A tryptophan sits on a strand near the very end of the target's chain, offering a broad, flat ring to any side chain that can reach it. The target is ACP S-malonyltransferase from Planctomycetota, possibly just one domain of it, and the binder is a nanobody. All the structures and binding outcomes here come from computation, and none has been measured.

The target sequence: MRAIMADNDVHGQMNVMVSLLDSEAWREIWLGLNLSVRTFADLCLSHDVSDAVLWQACQKEQIVLITANRNKDGVDSLEATILACNTLTSLPVLTLADPNQISLSRPYANRVVESMLQYLLYIDNYRGVGRLWLP

The starting nanobody: QVQLQESGGGLVQAGGSLRLSCAASGSLSNIIRLGWYRQAPGKQRELVAAINPNGETYYANSVKGRFTISRDNAANTVYLQMNSLKPEDTAVYYCNVIRRESEEDIKAYWGQGTQVTVSS

Here is the predicted structure of the unmutated complex.
Amino acid sequence: MRAIMADNDVHGQMNVMVSLLDSEAWREIWLGLNLSVRTFADLCLSHDVSDAVLWQACQKEQIVLITANRNKDGVDSLEATILACNTLTSLPVLTLADPNQISLSRPYANRVVESMLQYLLYIDNYRGVGRLWLP
Amino acid sequence: QVQLQESGGGLVQAGGSLRLSCAASGSLSNIIRLGWYRQAPGKQRELVAAINPNGETYYANSVKGRFTISRDNAANTVYLQMNSLKPEDTAVYYCNVIRRESEEDIKAYWGQGTQVTVSS
Repeated sequence: MRAIMADNDVHGQMNVMVSLLDSEAWREIWLGLNLSVRTFADLCLSHDVSDAVLWQACQKEQIVLITANRNKDGVDSLEATILACNTLTSLPVLTLADPNQISLSRPYANRVVESMLQYLLYIDNYRGVGRLWLP
Repeated sequence: QVQLQESGGGLVQAGGSLRLSCAASGSLSNIIRLGWYRQAPGKQRELVAAINPNGETYYANSVKGRFTISRDNAANTVYLQMNSLKPEDTAVYYCNVIRRESEEDIKAYWGQGTQVTVSS
């Protein structure tokens, strides 16, 4: 596991989460994980790539994808990709249950960051699970 | 609820073999993964081997080729065959089950642990 990355639909939420990771409450834990934050540009990906391409690129680069995407429709959907391609060693996708509350409530955003850090600290407990929810 | 009971740990000389067993009981539907972890003194707990319901297996690099995970579905038991044991394999070994409780809820279950000690 090398990094976390935001899907297109949660770019603003990632900015809030990253600012909280740098706060006194979480900074030491976050730095101890030795993880970076990656972007589509870092992976040389267009923003319009399919969910399948995005998911596979993240798995190849050992990146945990953060998204609000729950789409189950189509063979290239994120859900279809997980069902077809997920293995025992695959990193989970972390799905925001309520992305809007991250922007509206600092206590909620802190619960999301705490939950994310708990998954990342114990990531080997969650490999192969496919999808997890935040908080 | 899932209950896990490990057995088969003990003292063994380097180069020897042990077979660990983990009997599972309770609510055994919707299991995502079964596995073995180990924790040496002063170390973090690490995943050693895992198996899913489809029979796919995983091994940590430090044990690959020496350890074999297997499952007996009829007995609800997971095994870890440990061959060519080394002193660095000395640890408490924990059985683990990951179960999907609901669409949004994943739960990990742990056994009490069994001591494996490999003498040189």

Residues are numbered sequentially along each chain, with no antibody numbering scheme. The tryptophan is the target's W133, on a strand with R131 and L132. Before it come helical D124, N125 and Y126 and a loop from R127 to V129, while other loops supply R70, T87, L88 and T89.

At the start, the binder's CDR1 rests I32 against V129, and its R33 touches L88 and N125 while hydrogen bonding to the backbone of D124 and R127. Framework Y37 hydrogen bonds to N125. In CDR2, N52, E56 and Y58 gather around L88, and in CDR3, E104 meets W133 while I106 meets V129 and L132. Each round modifies the template, meaning the best design so far.

Does E104D, in the binder's CDR3, sacrifice binding strength? Yes, predicted strength falls sharply. Glutamate lies against the target's W133, but with aspartate the binder cannot be placed with any confidence. The charge is the same and the side chain is one carbon shorter, so lost reach is a plausible cause. The template keeps E104.

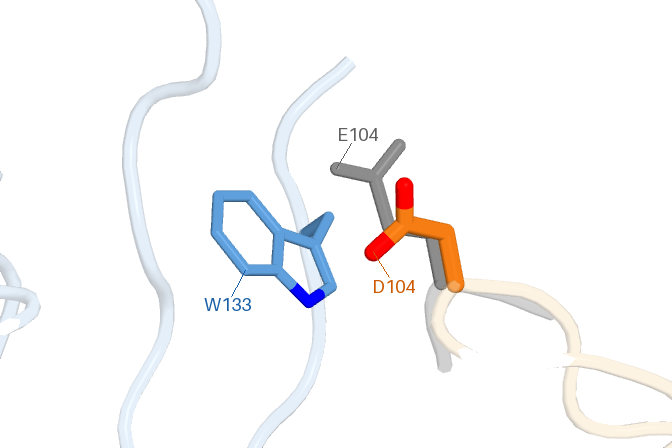
E104D laid onto the earlier design's pose beside W133, with the old side chain in gray, the new one in orange and the target in blue. Dashes in these pictures mark polar contacts in a single prediction; the text counts only contacts that most of the models share.

True or false: would E104R outperform the template? True, it is predicted to bind better. Arginine keeps the contact with the target's W133, although it brings a positive charge close to the target's R70. Its long chain and flat guanidinium group are well suited to lying on an aromatic ring, which may outweigh the repulsion. R104 enters the template.

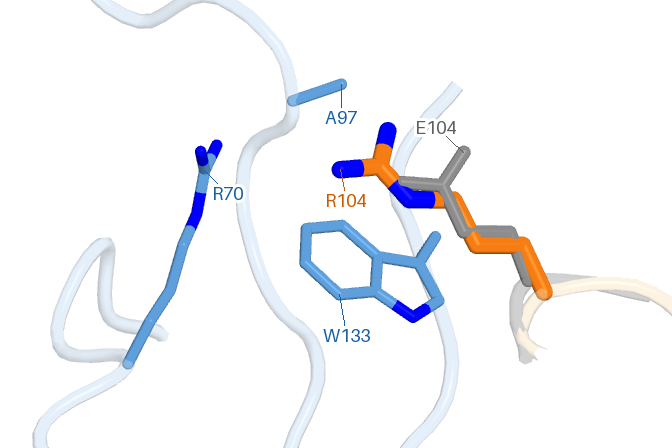
E104R with the target's R70, A97 and W133.

Can you tell me whether L28I, in CDR1, affects binding? It doesn't appear to, as the prediction is about the same. Neither leucine nor isoleucine makes lasting contact with the target, so moving the branch point has little to act on. L28 stays.

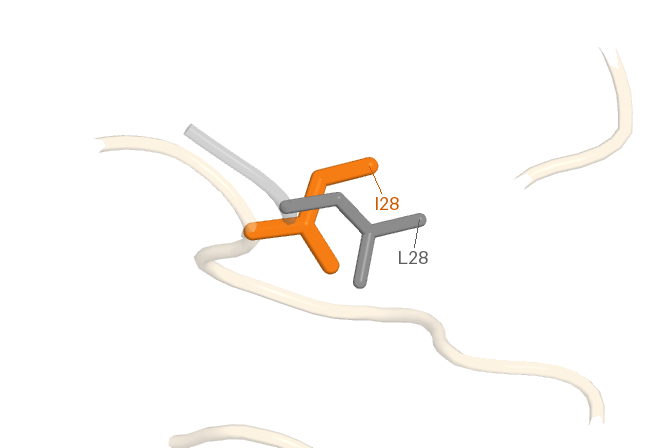
L28I, with no target residue close enough to be drawn.

What does R100Y, in CDR3, do to binding? It impairs predicted binding. In the template, R100 hydrogen bonds to the backbone of the target's V129, whereas tyrosine finds no stable partner. Elsewhere, the binder's Y37 loses its hydrogen bond to N125, and E56 loses both its contact with T87 and its bond to the L88 backbone. These distant losses suggest that the arginine helps seat the whole binder, and it is retained.

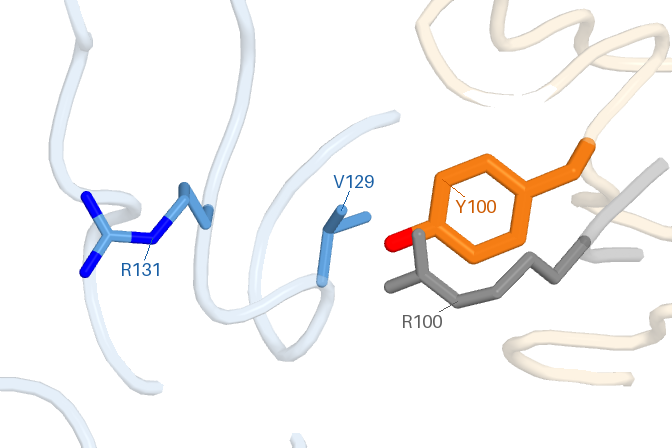
R100Y with the target's V129 and R131.

Up, down or flat: where does R104G take binding? Down, and steeply, in the prediction. Glycine removes the like charge near the target's R70, but also the side chain that covers W133, and no reliable binding arrangement emerges. Covering the ring seems to matter more than relieving the repulsion, though glycine may also loosen the loop. R104 remains.

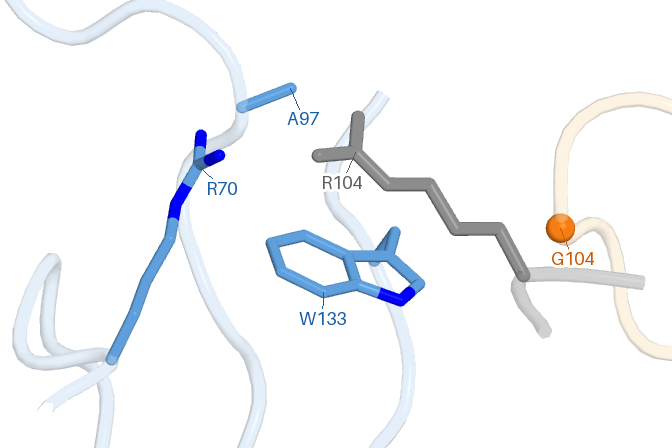
R104G with the target's R70, A97 and W133.

Do N52E in CDR2 and I106Q in CDR3 together sacrifice binding strength? Yes, a great deal of predicted strength is lost. In the template, N52 lies against the target's L88 and I106 against V129 and L132, while the variant has no dependable placement. A charge beside leucine and a polar amide on a hydrophobic patch could each be costly, and this round cannot separate them. Neither is kept.

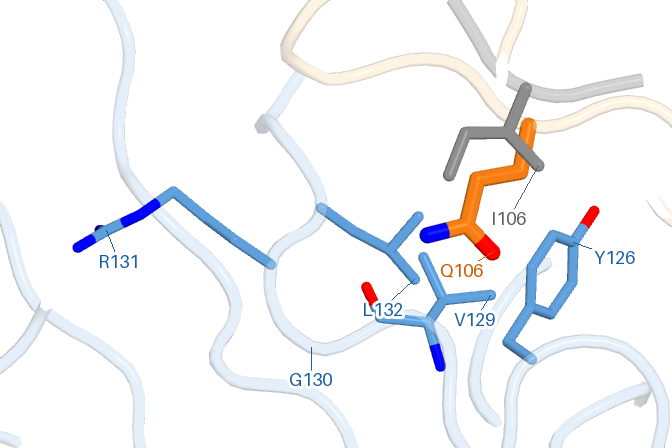
I106Q laid onto the earlier design's pose, with the target's Y126, V129, G130, R131 and L132.

True or false: would R33K, in CDR1, beat the template? True, its computed binding is stronger. Lysine preserves arginine's contacts with the target's L88 and N125 and its hydrogen bonds to the backbone of D124 and R127, and it adds a bond to the N125 backbone. Its compact ammonium tip may fit better among the carbonyls where the helix ends. K33 is carried forward.

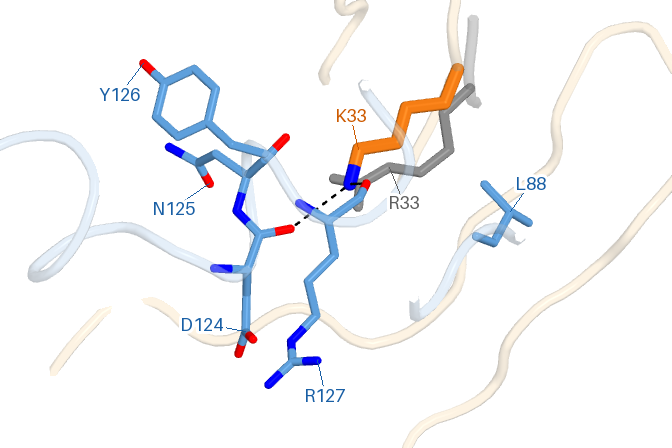
R33K with the target's L88, D124, N125, Y126 and R127.

With K33 in place, can you tell me whether R104G affects binding? It seems to: predicted binding again weakens greatly. This time there are contacts to inspect. G104 forms a backbone-to-backbone hydrogen bond with the target's W133, while the binder's neighbouring E103 settles against that tryptophan and makes a salt bridge with R70. These look attractive and do not explain the decline, but they apparently cannot replace a long side chain at 104. The template keeps its arginine.

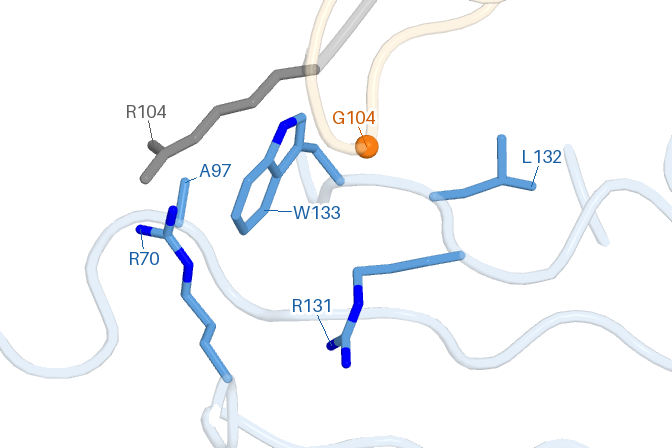
R104G with the target's R70, A97, R131, L132 and W133.

What does Y58F, in CDR2, do to binding? It leaves predicted binding essentially unchanged. Phenylalanine rests against the target's L88 and T89 just as tyrosine does, which suggests that the ring does the work and the hydroxyl adds little. With no gain, Y58 stays.

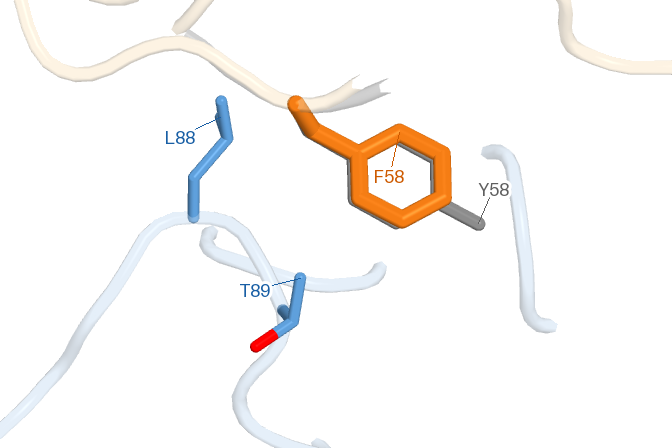
Y58F with the target's L88 and T89.

Up, down or flat for E56D, also in CDR2? Flat, by the calculation. Glutamate contacts the target's T87 and L88 and hydrogen bonds to the L88 backbone, whereas the shorter aspartate only grazes L88. Giving up these contacts costs nothing evident, so they may contribute little. E56 is retained.

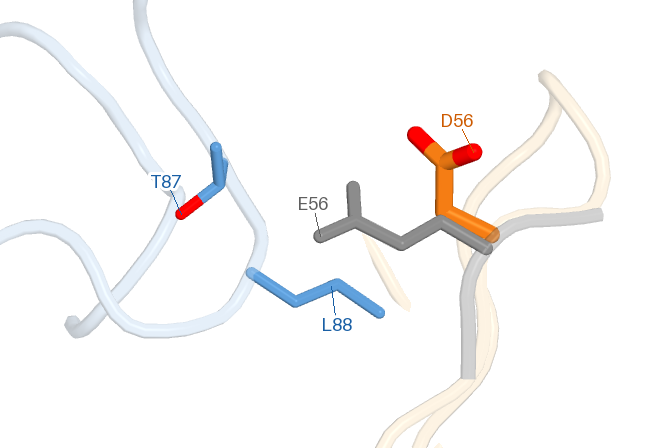
E56D with the target's T87 and L88.

Does pairing N52S with I106V sacrifice binding strength? No, predicted strength improves. Serine keeps CDR2's contact with the target's L88. Valine holds on to V129 and L132 and also meets Y126, while the binder's R100 gains a hydrogen bond to the R131 backbone. Smaller side chains may let the surfaces settle closer, with 106 still hydrophobic, but neither substitution can be credited alone. Both join the template.

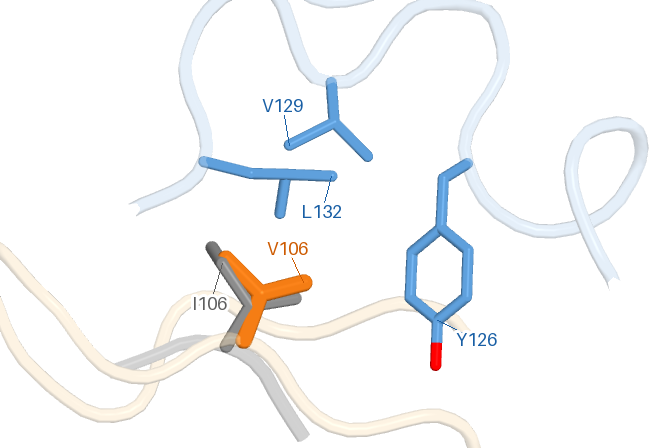
I106V with the target's Y126, V129 and L132.

True or false: would R100V outperform the template? False, it is predicted to underperform by a wide margin. Arginine now hydrogen bonds to the backbone of the target's V129 and R131, and valine makes no persistent contact. Together with the tyrosine result, this points to a need for a long, flexible hydrogen bond donor. R100 stays.

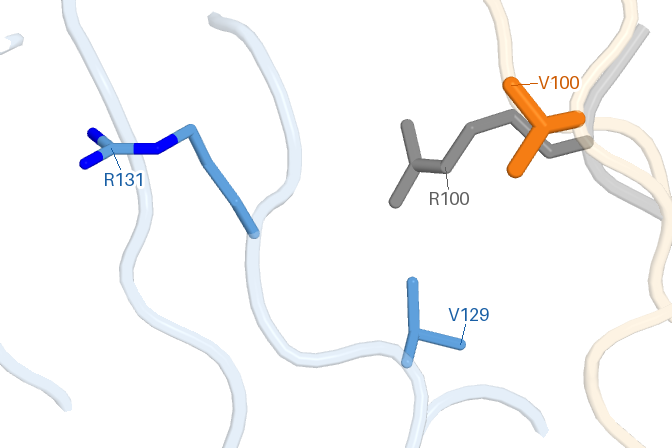
R100V with the target's V129 and R131.

Can you tell me whether A108L, in CDR3, affects binding? It seems to: modelled binding improves. Alanine has no regular contact with the target, but leucine reaches N125 and Y126, and the binder's I98 now meets V129. Meanwhile K33 loses its bonds to the backbone of D124 and N125. The added nonpolar contact probably more than pays for them, and L108 goes into the template.

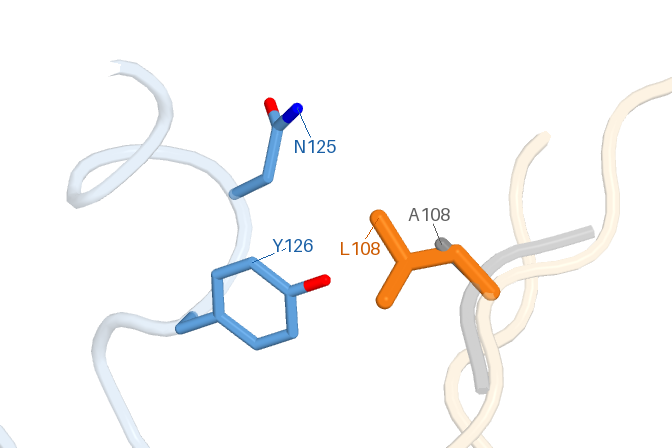
A108L with the target's N125 and Y126.

What do I32P in CDR1 and S52A in CDR2 do to binding? Together they impair it, according to the prediction. Isoleucine lies against the target's V129, while proline leaves it and only brushes L88. Alanine touches L88 as serine does. Elsewhere in the binder, K33 regains its bond to the D124 backbone, A50 meets L88 and E103 meets W133. Uncovering V129 or constraining the loop with proline could outweigh these gains, but the alanine cannot be cleared. Both are dropped.

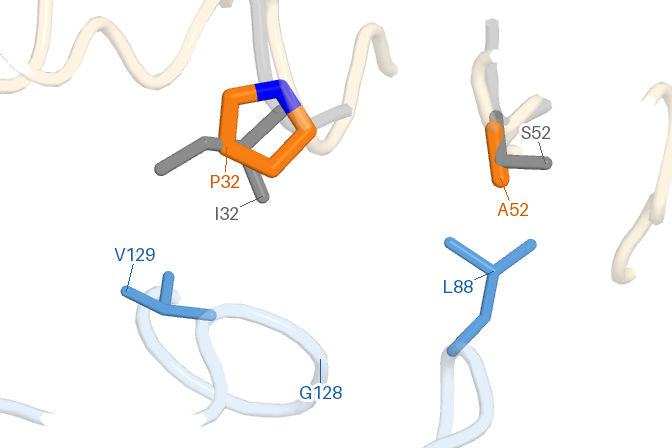
I32P and S52A with the target's L88, G128 and V129.

Up, down or flat when K33T in CDR1 accompanies I51V in CDR2? Far down, in predicted binding. Threonine still touches the target's L88 but lacks lysine's hydrogen bond to the R127 backbone, and the binder shifts on the target. Position 51 only skims L88 with either residue. The shortened side chain at 33 is the likelier cause, though it is not tested alone. The template is unchanged.

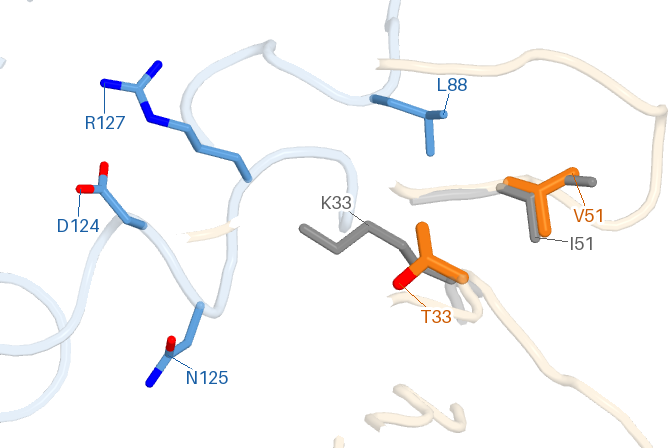
K33T and I51V with the target's L88, D124, N125 and R127.

The best design therefore carries R33K, N52S, E104R, I106V and A108L. It is predicted to bind far better than the starting nanobody, and its interface is modelled with confidence.

Its sequence: QVQLQESGGGLVQAGGSLRLSCAASGSLSNIIKLGWYRQAPGKQRELVAAISPNGETYYANSVKGRFTISRDNAANTVYLQMNSLKPEDTAVYYCNVIRRESERDVKLYWGQGTQVTVSS

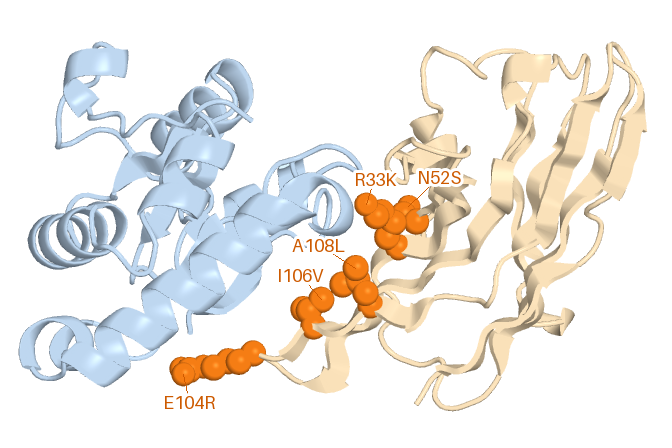
The whole final complex, with the target pale blue, the binder pale orange and the side chains that differ from the start as orange spheres.

So what does this target want from a binder? The predictions favor a long side chain at 104 to cover the target's W133, with arginine the best of those tried despite nearby R70. They favor long, positive donors aimed at the target's backbone: arginine at 100 for V129 and R131, and lysine at 33 for R127. They also favor aliphatic side chains over the target's stretch from N125 to L132, especially leucine at 108, alongside the binder's I32, I98 and V106.

Around the target's L88, an aromatic ring at 58 and either acidic residue at 56 are tolerated, and serine at 52 is favored in company with valine at 106. Framework Y37 bonds to N125 in the final model but is never varied. The predictions argue against aspartate or glycine at 104, tyrosine or valine at 100, and the pairs N52E with I106Q, I32P with S52A, and K33T with I51V.